Side-chain changes in a minibinder against a Nonlabens lipocalin

The starting design was a helical minibinder of 75 residues, modelled against a lipocalin family protein from Nonlabens sp.

Target sequence: MKKFIILFLAITATVFTTSCSDDDEVAPASIQGNWKLTAESEGGVALSLDDCELEQTVSFAAATGSLVILDDDTPPCTYEPLAFTYTLSGTNIEFNVTGIFSFTAQGVIEELTATSLRFRIISDSTDGPIEPGDIIVQTYARQ

Starting binder: DKEELRRRVKRSFKLAIAADESFSGIKFMRFMVKKQSKASPEDKEVLLEVFPELLEEFVEYKRERKAEKKRERRR

The predicted pose of the binder on its target:
């Protein structure tokens, strides 16, 4: 009948391993860079993406970006980049398309890591607030 | 020739919204990008005139749909 005095020993496992490299200090993940589409949902339902849709990309520079939407009706996959500007405040992102037409959309970033970007589009300049069944969430992998 | 392209694009737009009761602003944006991507250089100049007109039509369509849905919820 013996004791759990072992639990009384200090948890030296909380010793912080300072073997970290200063070069490995994790900065907040940046949205900037090139991203390839891996998943999309509409109204919370995962969509079945074909090969052309999986080649869609988005790129972000400091305040501008480029979106490639593929024509999934006709192989080979042909498309033109769509230029946009964006603003980012916390997890709130706004896309502004100008040039060939004007369109603005507001989204929420649900995930942003060194390798993954996911955002939900919650409103736009034509719909206003988007109905739950029409909400699109896109997930991208960094290239 | 310009007028024929304008009529075809507007007809295609009306068919797209008629086929999908949940035609969102994102889908409208994709429709315009698709038309622009498939257009010849000459036709792209015409589309620059047509797209603002389509945008106005779509905004009005969405206003009418929103008003209709509001009336249905009250009943």
């Amino acid at each position: 009948m013996k004791k759990f005095i072992i639990l009384f020993l200090a948890i030296t496992a909380t010793v912080f391993t300072t073997s970290c490299s200063d070069d490995d200090e994790v900065a907040p993940a940046s949205i900037q860079g090139n991203w390839k589409l891996t998943a999309e949902s509409e109204g919370g339902v995962a969509l079945s993406l074909d090969d052309c849709e999986l080649e869609q990309t988005v790129s972000f520079a400091a305040a501008t970006g480029s979106l490639v939407i593929l024509d999934d009706d006709t192989p080979p996959c042909t498309y033109e980049p769509l230029a946009f500007t964006y603003t980012l405040s916390g997890t709130n992102i706004e896309f502004n398309v100008t040039g060939i037409f004007s369109f603005t959309a507001q989204g929420v970033i649900e995930e942003l890591t060194a390798t993954s970007l996911r955002f939900r589009i919650i409103s736009d300049s034509t719909d206003g607030p988007i109905e739950p069944g029409d909400i699109i969430v896109q997930t991208y992998a960094r290239q | 020739d310009k007028e024929e392209l304008r009529r075809r694009v507007k007809r295609s737009f009306k068919l797209a919204i008629a086929a999908d009761e949940s035609f969102s602003g994102i889908k409208f944006m994709r429709f315009m990008v698709k038309k622009q991507s498939k257009a010849s250089p000459e036709d792209k100049e015409v589309l620059l005139e047509v797209f603002p007109e389509l945008l106005e039509e779509f905004v009005e369509y969405k206003r009418e749909r929103k008003a209709e849905k509001k009336r249905e919820r009250r009943r």

The binder lay with its second and third helices across the target's strands and loops. From helix 2, I26, M29, M32 and V33 covered a hydrophobic patch formed by target I69, L82, F101, F103 and I121. Helix 3 ran past target I100, F101 and T126. Around this core, binder K27, R30, K38, K44 and K62 formed salt bridges with target E42, E40, D71, E80 and D127, respectively. All structures and binding outcomes described here were computed, not measured.

The first mutant combined G25N and R30K. Binder G25 had only grazed target F103, D124, T126 and D127, while R30 had paired with target E40 and rested against I69. The predicted effect was a looser hold on the target. N25 made a hydrogen bond to target D124 and K30 switched to target E53, but binder I26 lost its hydrophobic contacts. Either change may have displaced helix 2, and the starting design remained the current lead.

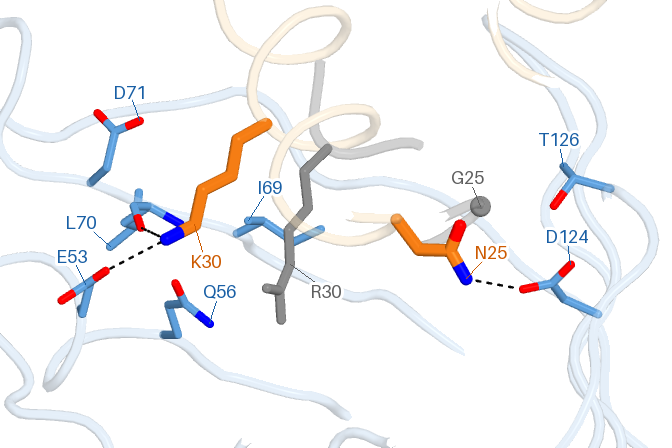
G25N and R30K near target E53, I69 and D124, with old side chains gray, new ones orange and target residues blue. In every panel, a dashed line is a polar contact in that particular model; a bond that most other predictions lack is treated as absent in the text.

L48M and F51L altered residues that touched target I100 and F101, respectively. Of the two designs, the current lead was the better predicted binder. Both new side chains met I100, while binder positions 51 and 33 lost contact with F101. Poorer coverage of that aromatic ring was a plausible cause.

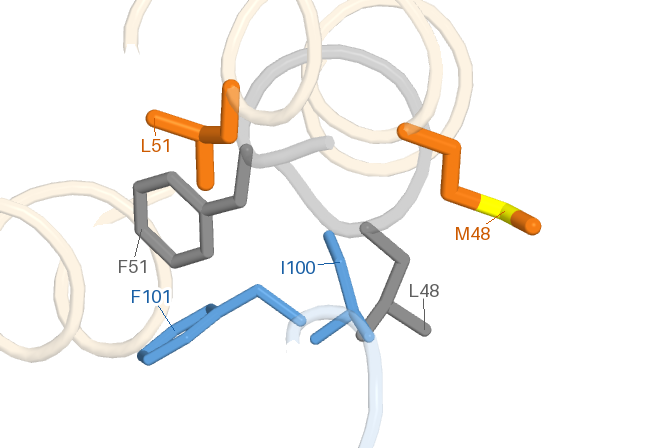
L48M and F51L beside target I100 and F101.

L48P replaced only the leucine lying against target I100. The computed verdict was improved binding, and this mutant became the current lead. Proline scarcely reached I100, but binder F51 now settled against it. A local adjustment of helix 3 may have let the phenylalanine cover more of the target loop.

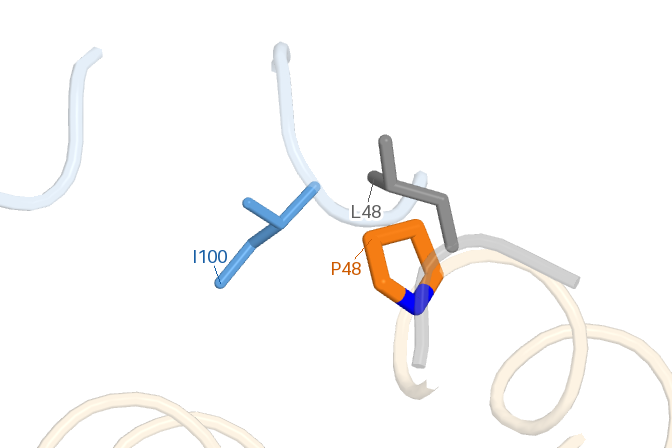
L48P beside target I100.

I26M changed an isoleucine nestled among target F103, I121 and I136. The mutant was predicted to be a looser partner. Methionine made only a glancing contact with F103, suggesting that branched isoleucine fitted this site better than a flexible chain of similar size.

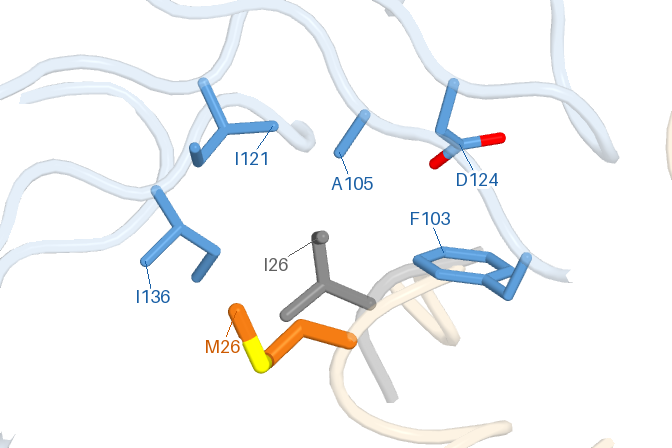
I26M among target F103, I121 and I136.

S37A and K69R came together. Binder S37 had touched target Y79, and binder K69 had paired with target E131. When both were introduced, predicted binding improved, and the mutant became the current lead. A37 touched target E80 as well as Y79, R69 bridged target E131 and D134, and binder K66 gained a salt bridge to target D127. The gain could not be assigned to either change alone.

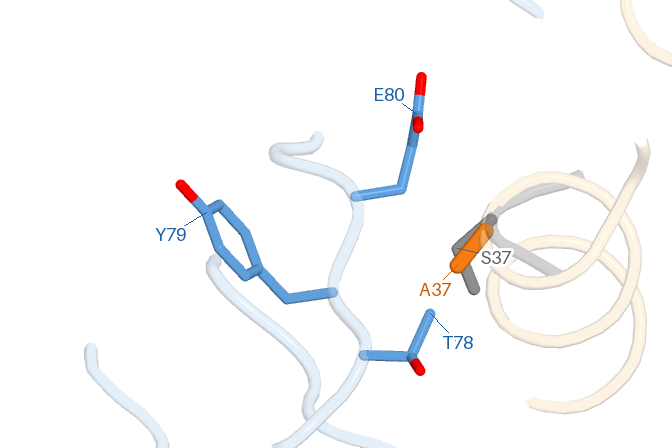
S37A beside target T78, Y79 and E80.

The next mutant carried I26K, R30E, F51L and K62H. Binder I26 had occupied the site around target F103, F51 had covered target I100 and F101, and R30 and K62 had paired with target E40 and D127. Predicted binding was far worse than that of the current lead, and the complex could not be modelled reliably. A charge in a hydrophobic site and an acid facing E40 were both likely liabilities.

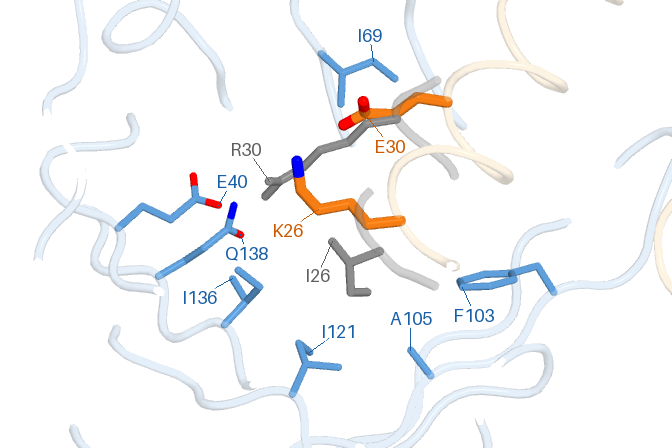
I26K and R30E with target E40, I69, F103 and I121.

M29F enlarged a side chain lying among target I69, L82, F101 and F103. The modelled hold on the target loosened. The ring reached target L67 and V97, but left I69, and binder Q36, V59 and K66 lost contacts elsewhere. Its rigid bulk may have kept the rest of the interface from seating closely.

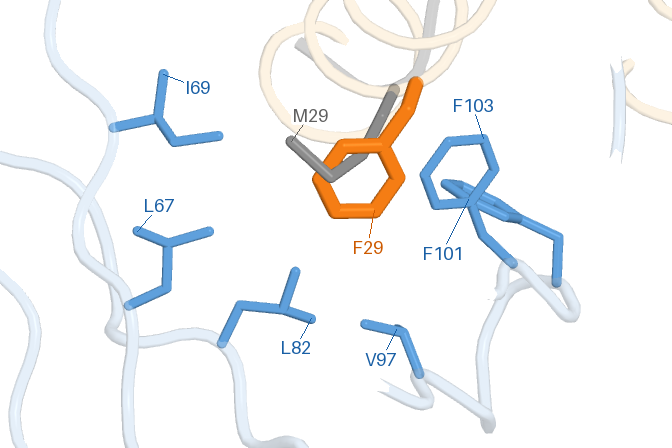
M29F among target L67, L82, V97, F101 and F103.

F58H exchanged the ring resting on target T126 for a smaller, polar one. Between this mutant and the current lead, the prediction favored the lead. Histidine kept the contact and added a hydrogen bond to T126, but binder I26, A37 and K66 lost some packing. A new hydrogen bond need not repay the cost of taking a polar group out of water, which may have applied here.

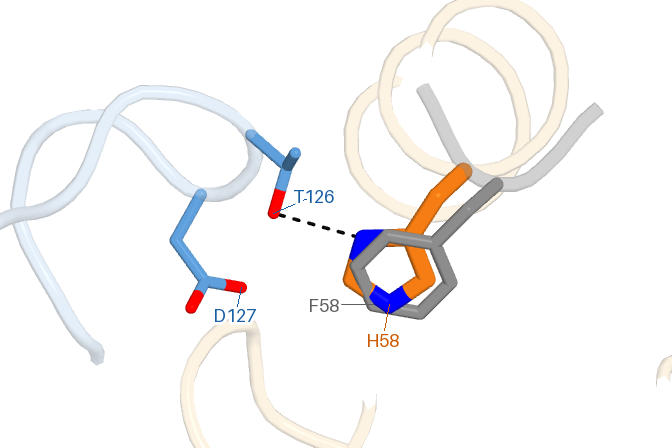
F58H beside target T126 and D127.

R69M removed the binder charge that paired with target E131 and D134. Computed binding held about steady, and the lead was retained. Methionine found no lasting contact, and binder K66 lost its bridge to target D127. These peripheral salt bridges apparently contributed little.

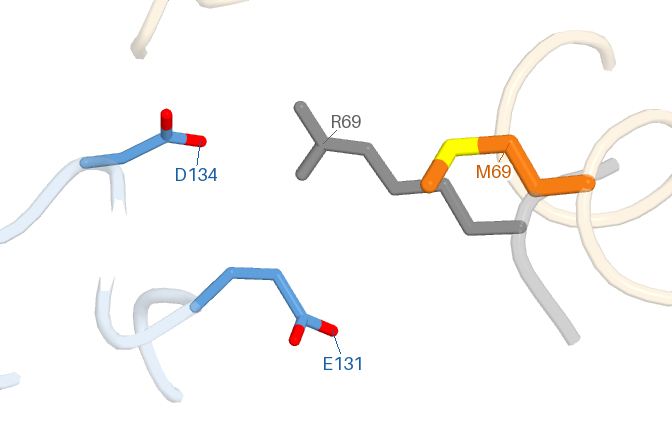
R69M near target E131 and D134.

K34Y, K38Y, V59A and K62Q were made together. Binder K34 had touched target I69 and D71, K38 had paired with target D71 and D72, and V59 and K62 had engaged target T126 and D127. The result was expected to be a far looser partner. Both tyrosines met target Y79, A59 lost steady contact, and Q62 touched D127 without a salt bridge. Removing several positive charges opposite an acidic surface probably contributed.

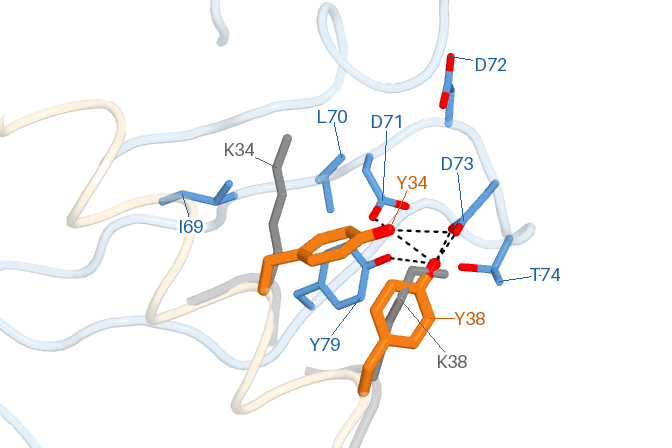
K34Y and K38Y near target D71, D72 and Y79.

Another mutant combined K27M, M29S, K44R and K62Q. The lysines had paired with target E42, E80 and D127, respectively, and M29 had sat in the hydrophobic core. With these changes, predicted binding was greatly weakened, and no dependable arrangement of the complex emerged. Loss of both core packing and charge pairing was a reasonable explanation, though their effects could not be separated.

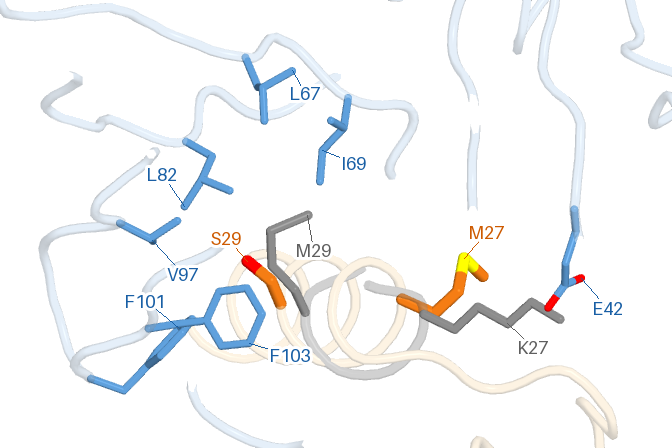
K27M and M29S with target E42, L82, F101 and F103.

K38L replaced a loop lysine that touched target T78 and bridged D71 and D72. Predicted binding was on par with that of the current lead, which was kept. Leucine lay against target T74 and T78, while binder K34 gained a salt bridge to target D73. These new contacts may have offset the losses.

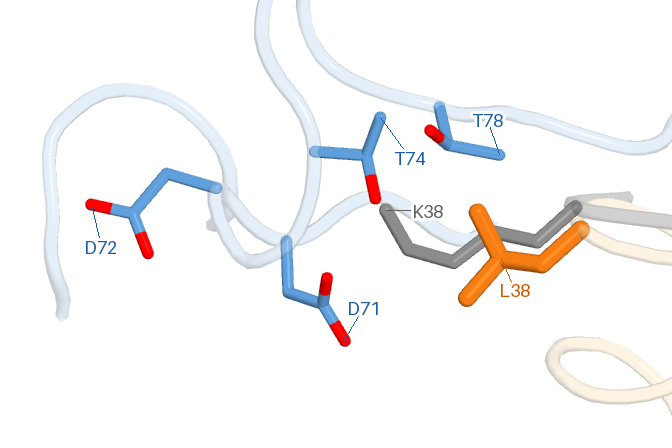
K38L near target D71, D72, T74 and T78.

S22D and K27E altered a serine hydrogen-bonded to target D134 and a lysine paired with target E42. The predicted hold became far looser. Neither new residue kept a stable contact, and binder R30 lost its bridge to target E40. Both changes placed acids opposite acids, so repulsion was the likely reason.

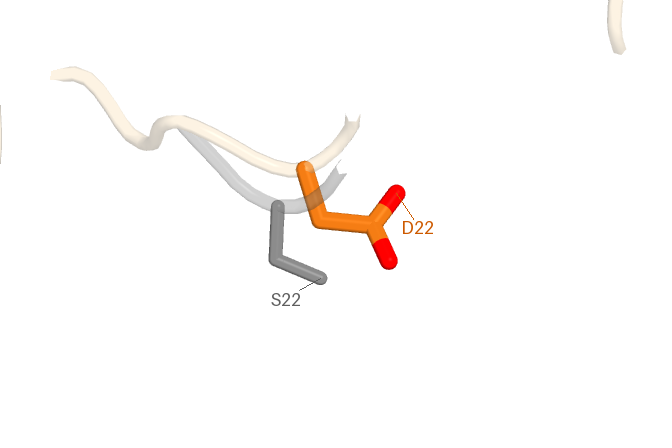
S22D, with the old binder laid onto the new pose and no target residue close enough to be drawn.

Q36T, P48K, L55I and K62R followed. Binder Q36 had touched target E80 and I100, P48 had brushed target I100, L55 had skimmed target S102 and T126, and K62 had paired with target D127. Of the two designs, the mutant was by far the better predicted binder, and it became the current lead. T36 and K48 lay against I100, I55 remained marginal, and R62 bridged both D127 and target D134. Binder F28, R30 and K44 also gained packing contacts, although M29, K34 and A37 lost some. Fuller enclosure of I100 and the wider reach of arginine may both have helped, but no change was tested alone.

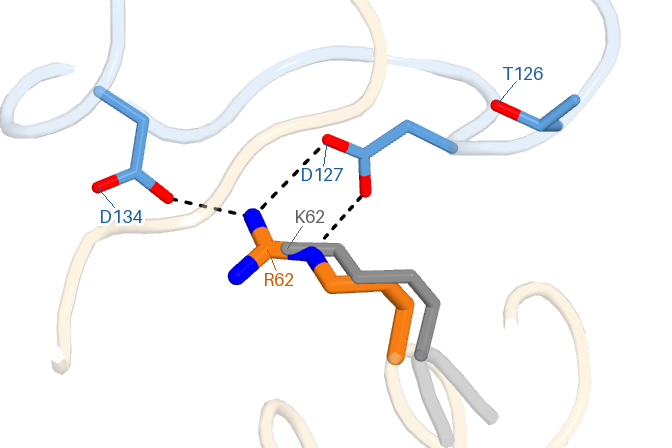
K62R near target T126, D127 and D134.

R69H replaced the binder arginine that still bridged target E131 and D134. The computed verdict was essentially steady binding, so arginine stayed. Histidine touched E131 and hydrogen-bonded to it. As with methionine, the result suggested that this position did not require a salt bridge.

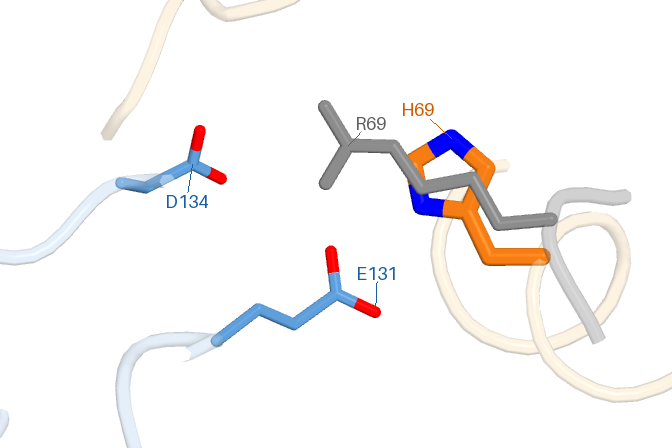
R69H beside target E131 and D134.

The next mutant joined G25S, R30Y, K34P and R69V. The backbone of binder G25 had hydrogen-bonded to target D127, while R30 had paired with target E40, K34 with target D71, and R69 with target E131 and D134. It was modelled as a far looser partner. S25 still bonded to D127 and Y30 met target L67 and I69, but the salt bridges of the replaced residues were gone. Given the tolerance of position 69, the likelier causes lay in helix 2: crowding at 25, lost charge, or distortion by proline.

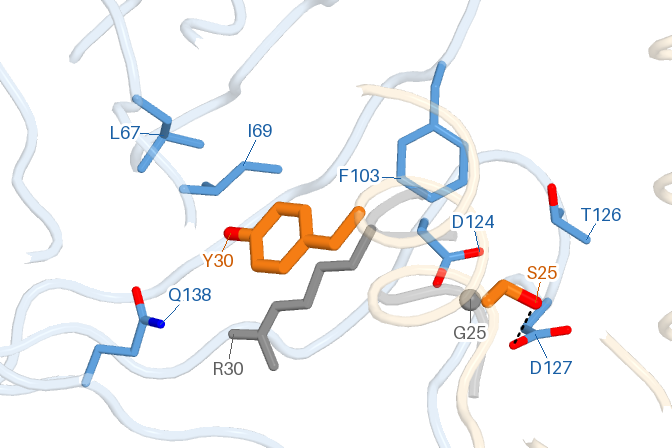
G25S and R30Y near target L67, I69, F103, T126 and D127.

K27I, V33E, K38T and L47F were then combined. Binder K27 had paired with target E42, V33 had sat among target I69, L82 and F101, and K38 and L47 had touched target T78 and I100. When these changes were introduced, predicted binding fell sharply, leaving the binder's placement uncertain. Burying a glutamate in the hydrophobic patch was a plausible cause, though it was not isolated.

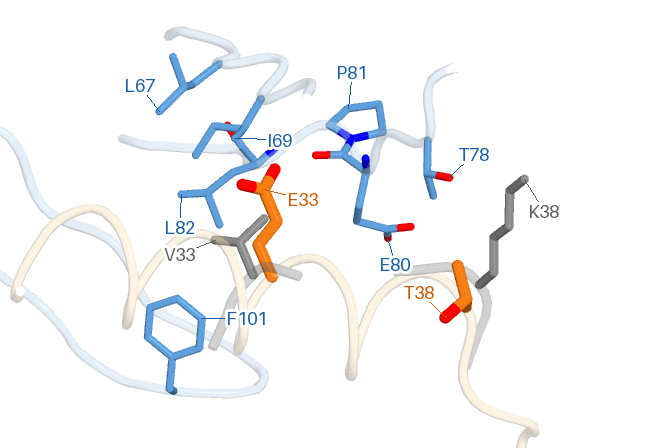
V33E and K38T, with the mutant laid onto the earlier design's pose, near target I69, T78, L82 and F101.

K27P and F58N replaced the partner of target E42 and the ring against target T126. Expected binding was far worse than that of the current lead, and modelling gave no trustworthy complex. Proline may have disturbed helix 2 while removing its charge pair, and asparagine offered little nonpolar surface.

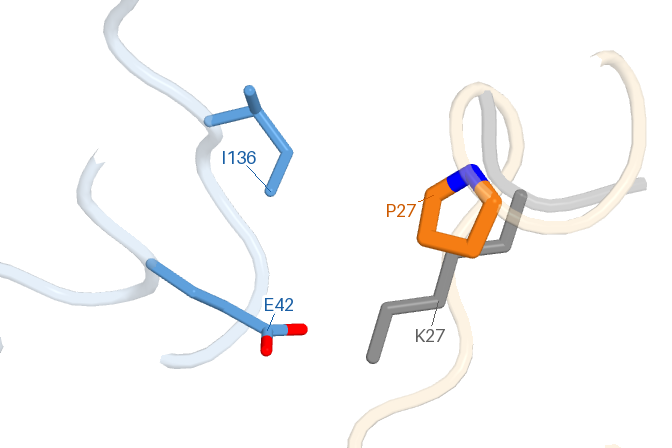
K27P near target E42 and I136.

K44A shortened a lysine that now leaned on target I100. The predicted hold was neither appreciably tighter nor looser, and the lead was kept. Alanine hardly reached I100, while binder M29 regained contact with target L82. The other binder residues around I100 probably covered it well enough.

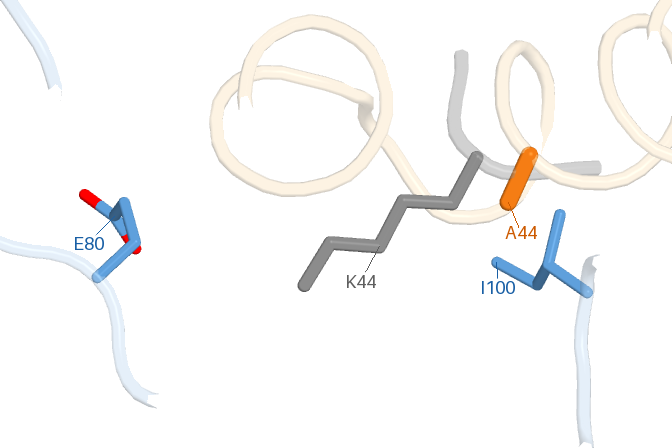
K44A near target E80 and I100.

The best design overall was therefore the lead obtained with Q36T, P48K, L55I and K62R. It differed from the starting design by Q36T, S37A, L48K, L55I, K62R and K69R, and was predicted to bind far better, with a confidently modelled interface.

Final binder: DKEELRRRVKRSFKLAIAADESFSGIKFMRFMVKKTAKASPEDKEVLKEVFPELIEEFVEYRRERKAERKRERRR

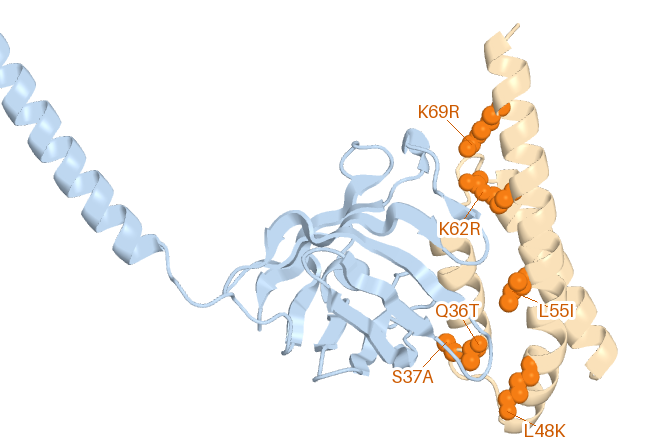
The whole final complex, with the target pale blue, the binder pale orange and side chains that differ from the start as orange spheres.

For this target, the predictions favored a closely fitted hydrophobic core bordered by positive charge. Binder I26, M29, M32 and V33 carried the core against the patch around target F101 and F103. Shape mattered as well as hydrophobicity, since isoleucine was preferred to methionine at 26 and methionine to phenylalanine at 29. Phenylalanine was preferred to histidine at 58, against target T126. In the best design, binder F51 joined T36, L47 and K48 around target I100, and glycine remained at 25, although the evidence for these choices was less direct.

At the border, the predictions favored basic side chains at binder 27, 30, 34 and 62, facing target E42, E40, D71 and D127, and a neutral hydrogen-bond donor at 22, facing target D134. These preferences were inferred from combined changes, whereas single changes showed that 38, 44 and 69 could each lose their charge at little predicted cost. The features to avoid were those of the mutants that fared worst in the models: acids facing the target's acids, charged or small polar residues in the core, proline within helix 2, and the loss of several positive charges at once.